Nanobody substitutions against a Rhipicephalus NTF2-related export protein

The target is the NTF2-related export protein from Rhipicephalus: MAGLRGPDARFHQQADQATKAGEDFARLFYDTLEKRRHLLGNFFLDTANLVWNGNPYCTKEAIGRFYESLPACQTDVICADAQPFRGEFVQGQTAIHVVVAGQIKFSGKRWVPYTESFVLTAQDNVWKIAVDTFRFQEPAPM

The starting nanobody, numbered sequentially rather than by an antibody scheme: QVQLVESGGGLVQPGRSLRLSCAASGYTFGRISDAWYRQAPGKQRELVASIIIGGITEYADSVKGRFTISRDNGKNTVYLQMNSLKPEDTAVYYCNVNYLGYWGQGTQVTVSS

Every structure and binding outcome here comes from computational prediction, not measurement.

1. The first mutant is I56V+Y99D. In the starting binder, CDR2's Ile56 packs against target Leu39 and Phe43, and CDR3's Tyr99 against target Asp24. The pair is predicted to weaken affinity, so the starting design remains the incumbent. No reliable pose emerges. Valine offers less hydrophobic surface, and an aspartate near target Asp24 may be repelled.

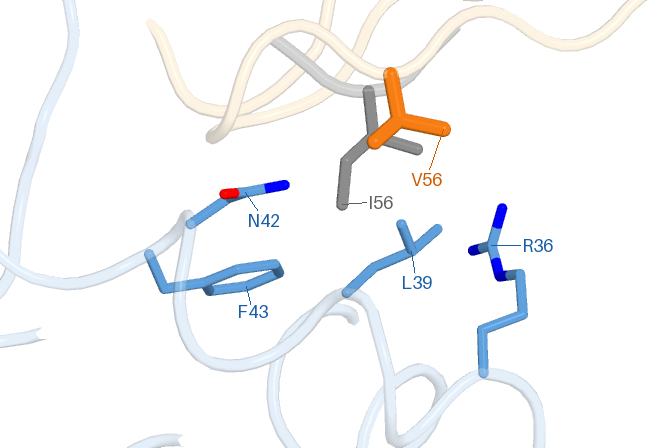
I56V beside target Arg36, Leu39, Asn42 and Phe43, with the old side chain gray, the new one orange and target residues blue. Each close-up shows one of several predicted models, with close polar atoms joined by dashes; only those that persist from model to model count as bonds in the text.

2. In I53M+N98L, the original Ile53 in CDR2 sits against target Phe25, Phe43, Trp127 and Lys128, while Asn98 in CDR3 grazes target Ala21 and Asp24. The predicted effect on binding is strongly positive, and this becomes the incumbent. Met53 keeps those neighbours and adds target Leu120 and Ile129, while Leu98 makes no stable contact. Binder Tyr99 also gains a hydrogen bond to target Asp31. Flexible methionine may fit the hydrophobic pocket better, though neither substitution is tested alone.

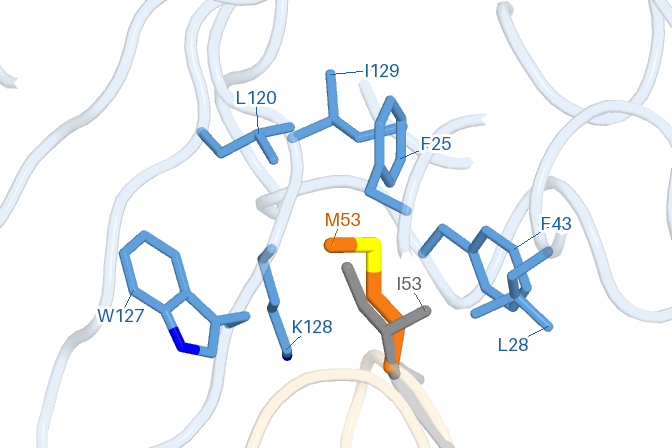
I53M among target Phe25, Leu28, Phe43, Leu120, Trp127, Lys128 and Ile129.

3. G55L+I56L changes CDR2, where Gly55 brushes target Val126 and Ile56 now packs on target Asn42 and Phe43. Against the incumbent, the computed outcome is a large loss. With no dependable pose, I can only suggest that the leucines fit this turn poorly.

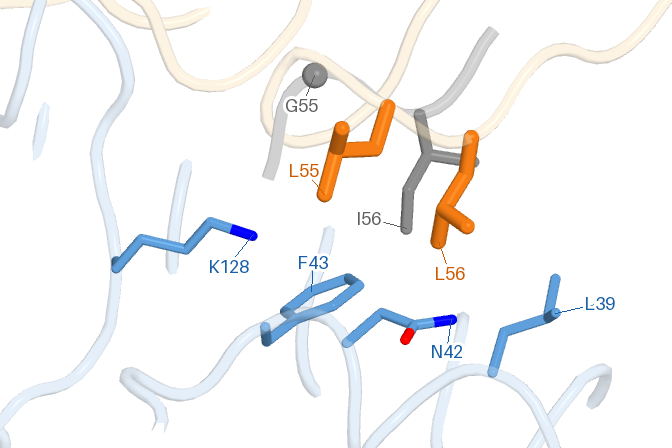
G55L and I56L near target Leu39, Asn42, Phe43 and Lys128.

4. Next is F29Y+G55D. CDR1's Phe29 has no stable contact in the incumbent, and Gly55 only skims target Val126. Introducing the pair raises predicted affinity, and both substitutions carry forward. Tyr29 lies against target Gln17, Ala18, Pro84, Thr94, Ile96 and Trp127, a partly polar patch that plausibly suits its hydroxyl-bearing ring. Asp55 packs on target Val126 and forms a salt bridge with target Lys128. Either could explain the gain.

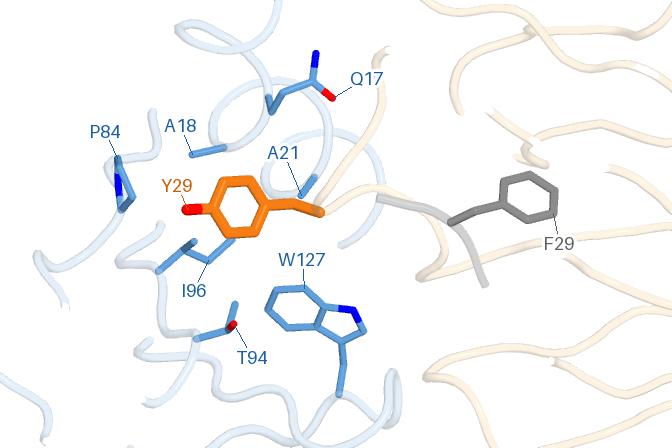
F29Y by target Gln17, Ala18, Ile96 and Trp127, with the old binder overlaid on the new pose.

5. Going into T28Q+S33Y+M53Y, Thr28's backbone hydrogen-bonds to target Gln17, and Ser33 bonds to target Asp24. Met53 contacts target Phe25, Leu28, Phe43 and Trp127, pairing backbones with the last. The prediction is a large regression from the incumbent. No trustworthy pose results, perhaps because a rigid tyrosine crowds the methionine's pocket.

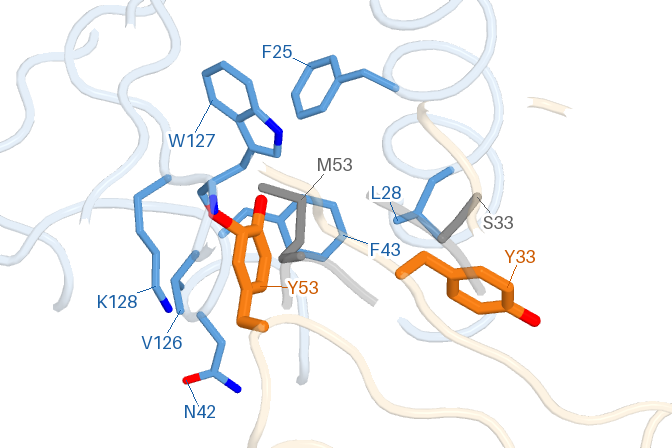
M53Y and S33Y, with target Phe25, Leu28, Phe43 and Trp127.

6. R31L+I32L alters CDR1, where Arg31 hardly meets target Trp127 and Ile32 packs on target Ala21, Phe25 and Trp127. This is expected to weaken affinity. Leu31 only brushes target Asp24. Leu32 keeps target Phe25 and Trp127, trading Ala21 for a backbone hydrogen bond to Asp24, and framework Arg71 loses its bond to target Asn125. These shifts don't clearly explain the loss.

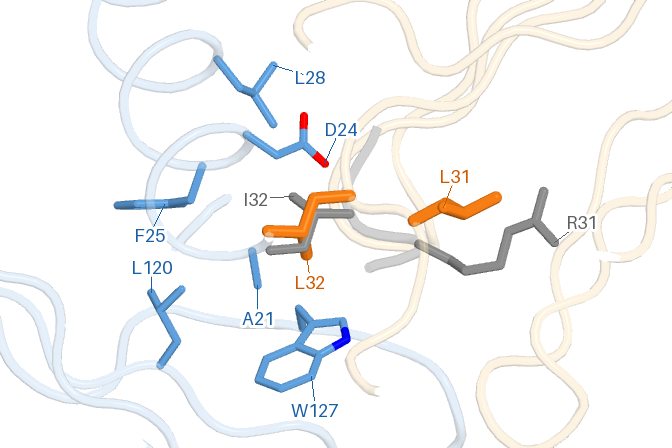
R31L and I32L near target Ala21, Asp24, Phe25 and Trp127.

7. D55Y+Y99T+Y102F replaces Asp55, the partner of target Lys128, and Tyr102, which rests on target Lys20. It also replaces Tyr99, which packs along target Arg27, Leu28 and Asp31 and hydrogen-bonds to Arg27 and Asp31. The modelled effect on binding is strongly negative. The pose is uncertain, but giving up a salt bridge together with Tyr99's reach is a likely cause.

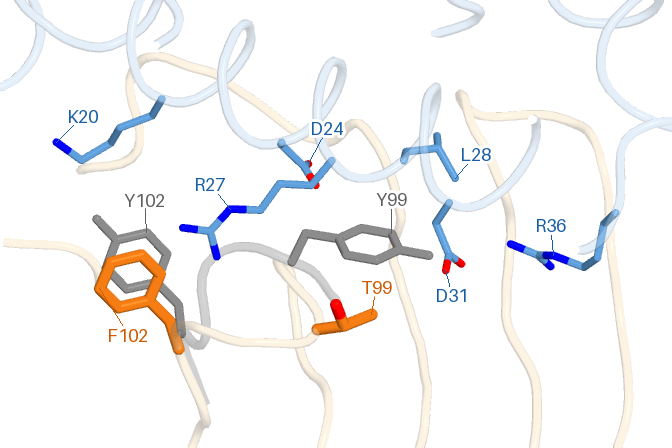
Y99T and Y102F overlaid on the incumbent's pose, near target Lys20, Arg27, Leu28 and Asp31.

8. In G54A+Y99D, CDR2's Gly54 starts out lightly touching target Asn125 and Val126, and Tyr99 lies along target Arg27, Leu28 and Asp31. The predicted outcome is a heavy loss relative to the incumbent. No convincing pose is found. Asp99 would put negative charge near target Asp24 and Asp31, and alanine may strain a turn suited to glycine.

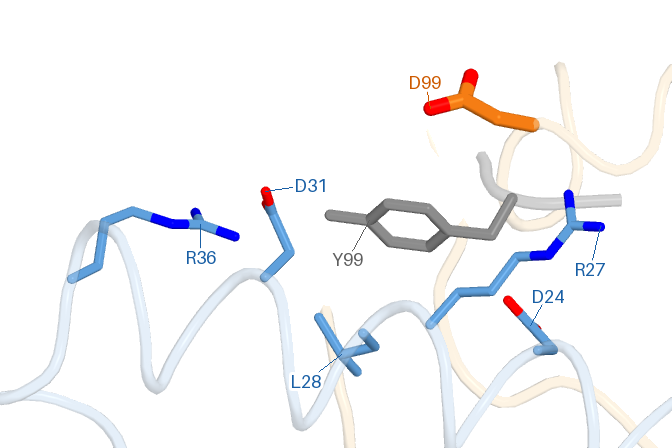
Y99D overlaid on the incumbent's pose, near target Asp24, Arg27, Leu28 and Asp31.

9. M53L+D55G swaps Met53, in the pocket by target Phe25 and Trp127, and Asp55, paired with target Lys128. Introducing them lowers computed affinity. Leu53 still packs in the pocket and reaches target Ile129, but loses target Leu28 and the backbone bond to Trp127. Gly55 cannot form the salt bridge, and CDR1's backbone bonds to target Gln17 also go. The lost polar anchors probably matter.

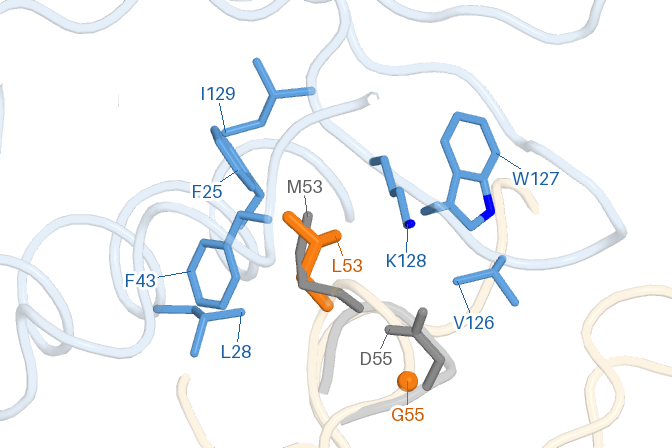
M53L and D55G, with target Phe25, Leu28, Phe43, Trp127 and Lys128.

10. Before I52V+L100I, CDR2's Ile52 touches target Leu28 and Phe43, and CDR3's Leu100 touches target Lys20, Glu23 and Asp24. The mutant is a predicted step back from the incumbent. Ile100 keeps the same partners, whereas the shorter Val52 no longer reaches target Phe43. That suggests side-chain length matters at 52, although binder Tyr27 also loses its backbone bond to target Gln17.

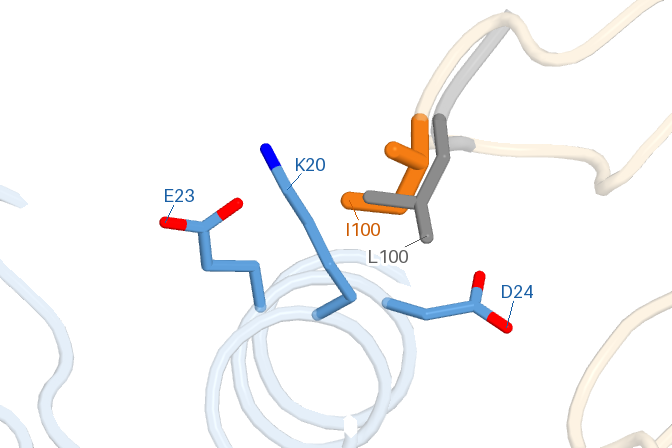
L100I against target Lys20, Glu23 and Asp24.

11. For G26L+G30H+Y102R, CDR1's Gly26 has a backbone hydrogen bond to target Gln17, Gly30 has no lasting contact, and Tyr102 packs on target Lys20. Predicted affinity weakens sharply. His30 picks up target Ala122, Asn125 and Trp127, but Leu26 and Arg102 lose hold of the target. Arginine may be repelled by target Lys20, and the losses along that helix seem to outweigh the new contacts.

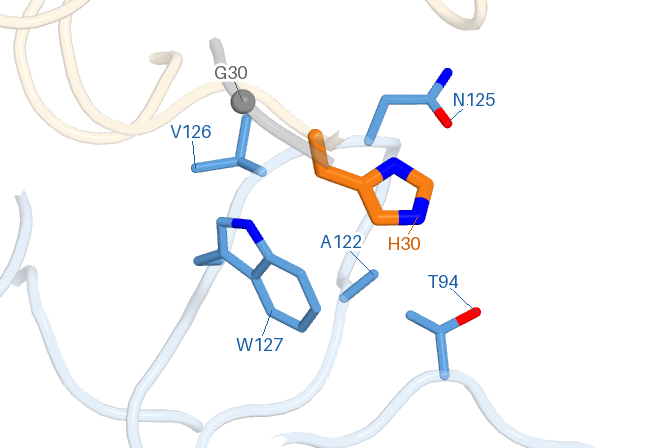
G30H near target Ala122, Asn125 and Trp127, with the old binder overlaid on the new pose.

12. Y29F+I56V trims Tyr29, which spans the target patch from Gln17 to Trp127, and Ile56, which meets target Asn42 and Phe43. The expected effect on binding is strongly negative. Phe29 gains target Ala21 but loses Pro84, Thr94 and Trp127, and Val56 contacts only target Leu39. Both smaller side chains appear to cover their sites less well.

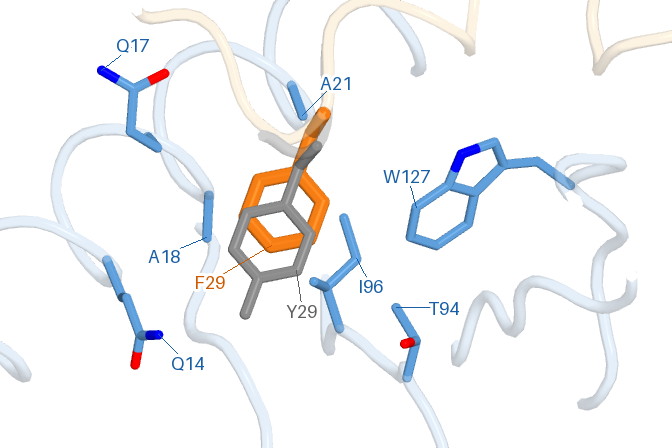
Y29F among target Gln17, Ala18, Ala21, Thr94, Ile96 and Trp127.

13. I32V+Y99F changes Ile32, against target Ala21, Phe25 and Trp127, and Tyr99, hydrogen-bonded to target Asp31. Compared with the incumbent, the modelled outcome is a large loss. There is no reliable pose to inspect. Valine may underfill its site, and phenylalanine lacks the hydroxyl to bond with target Asp31.

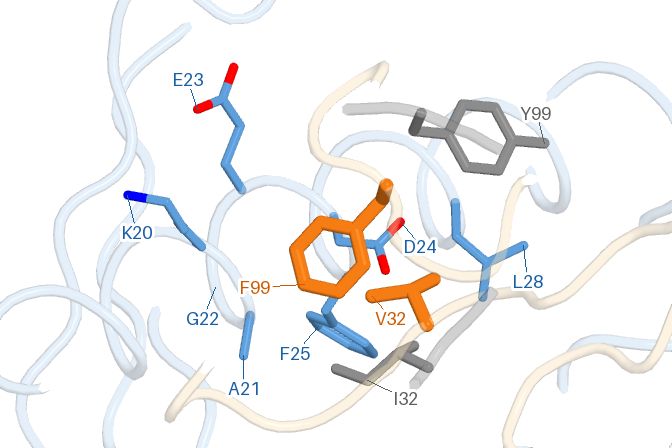
I32V and Y99F overlaid on the incumbent's pose, near target Ala21, Asp24, Phe25 and Leu28.

14. G26I+Y102N revisits Gly26, bonded to target Gln17, and Tyr102, packed on target Lys20. Introducing these greatly lowers predicted affinity. Neither new residue holds a contact, and binder Tyr27 and Thr28 lose their backbone bonds to target Gln17. As in mutant 11, a bulky residue at 26 may distort CDR1, but losing Tyr102 confounds both cases.

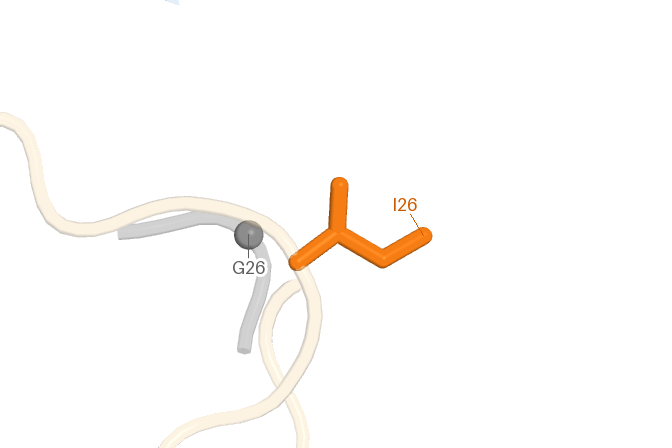
G26I with the old binder overlaid on the new pose, and no target residue close enough to draw.

15. In S33Y+L100P, the outgoing Ser33 hydrogen-bonds to target Asp24, and Leu100 packs on target Lys20, Glu23 and Asp24. The prediction is essentially no change from the incumbent, which stays. Tyr33 merely brushes target Leu28, Pro100 shifts to target Arg27, and binder Glu58 gains target Leu39. Ser33's bonds look dispensable, and S33Y seems an unlikely sole cause of mutant 5's loss.

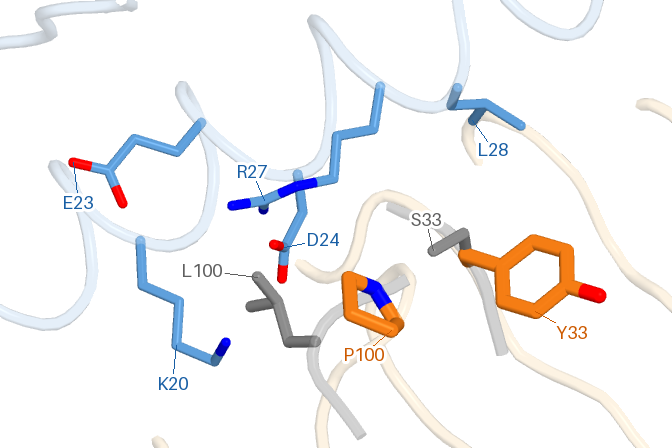
S33Y and L100P near target Lys20, Glu23, Asp24, Arg27 and Leu28.

16. G54D+Y102N replaces Gly54, close to target Asn125 and Val126, and Tyr102, on target Lys20. Affinity is computed to weaken substantially. No dependable pose emerges. As with alanine, a side chain at 54 may not suit the turn, and asparagine offers target Lys20 less packing surface than a ring.

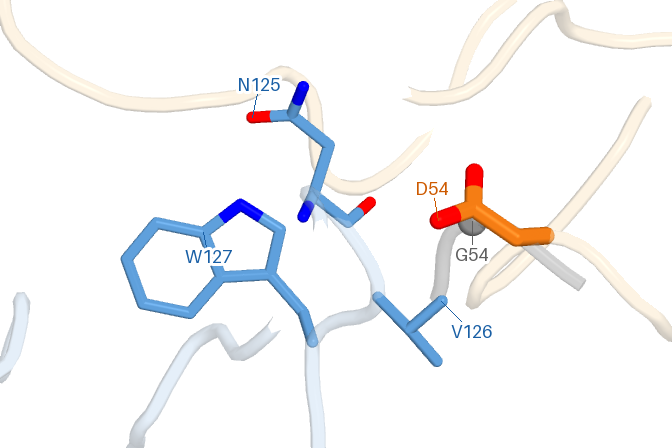
G54D beside target Asn125, Val126 and Trp127.

17. M53Y+V97I changes Met53, nestled among target Phe25, Leu28, Phe43 and Trp127, and CDR3's Val97, which just reaches target Asp24. The predicted effect on binding is strongly negative. Like the other Tyr53 mutant, this one gives no credible pose, supporting the inference that the pocket accommodates a ring poorly.

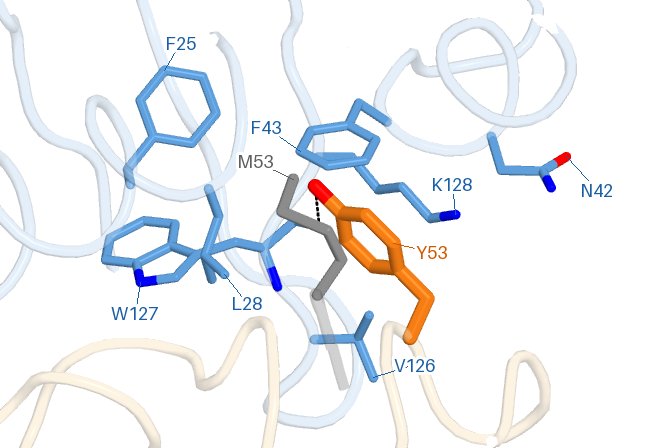
M53Y among target Phe25, Leu28, Phe43 and Trp127.

18. G30P+I32L+S33Y changes CDR1. Gly30 has no stable contact, Ile32 packs on target Ala21, Phe25 and Trp127, and Ser33 bonds to target Asp24. The computed outcome against the incumbent is a gain, and all three carry forward. Pro30 packs on target Ala122, Asn125 and Trp127, with a backbone hydrogen bond to Trp127. Leu32 keeps isoleucine's partners, and Tyr33 has no steady partner. Proline may stiffen the loop while filling unused space, though it is never tested alone.

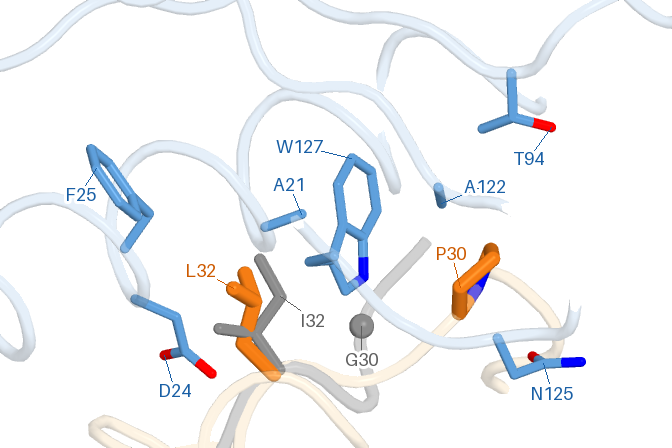
G30P and I32L near target Ala21, Phe25, Ala122, Asn125 and Trp127.

Mutant 18 is the best design overall, predicted to bind far better than the start through a confidently modelled interface. It carries F29Y+G30P+I32L+S33Y+I53M+G55D+N98L: QVQLVESGGGLVQPGRSLRLSCAASGYTYPRLYDAWYRQAPGKQRELVASIIMGDITEYADSVKGRFTISRDNGKNTVYLQMNSLKPEDTAVYYCNVLYLGYWGQGTQVTVSS

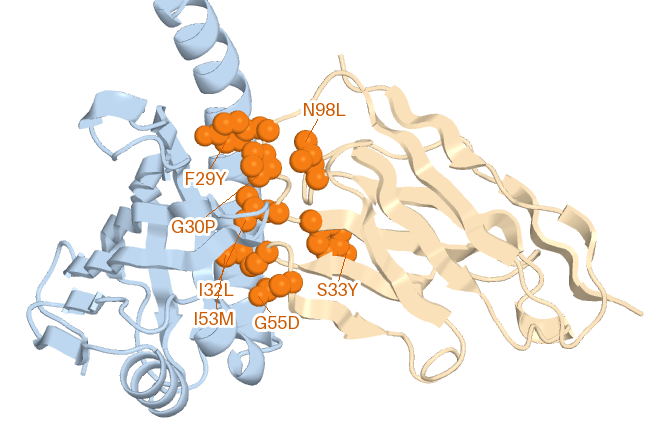
The final complex, with the target pale blue, the binder pale orange and side chains that differ from the start as orange spheres.

The predictions favor a binder that surrounds target Trp127 and the neighbouring Phe25, Leu28 and Phe43 with well-fitted side chains. That means tyrosine at binder position 29, proline at 30, leucine or isoleucine at 32, flexible methionine at 53, and isoleucines at 52 and 56. Around this core, they favor binder Asp55 paired with target Lys128, Tyr99 bonded to target Asp31, Tyr102 on target Lys20, and CDR1 backbone bonds to target Gln17. Binder positions 33 and 100 appear more tolerant.

The predictions disfavor replacing the glycines at binder positions 26 and 54, putting tyrosine at 53, shortening 32, 52 or 56 to valine, and exchanging Tyr99 or Tyr102, including placing an acid at 99. Since every mutant combines substitutions, each single-position preference remains an inference.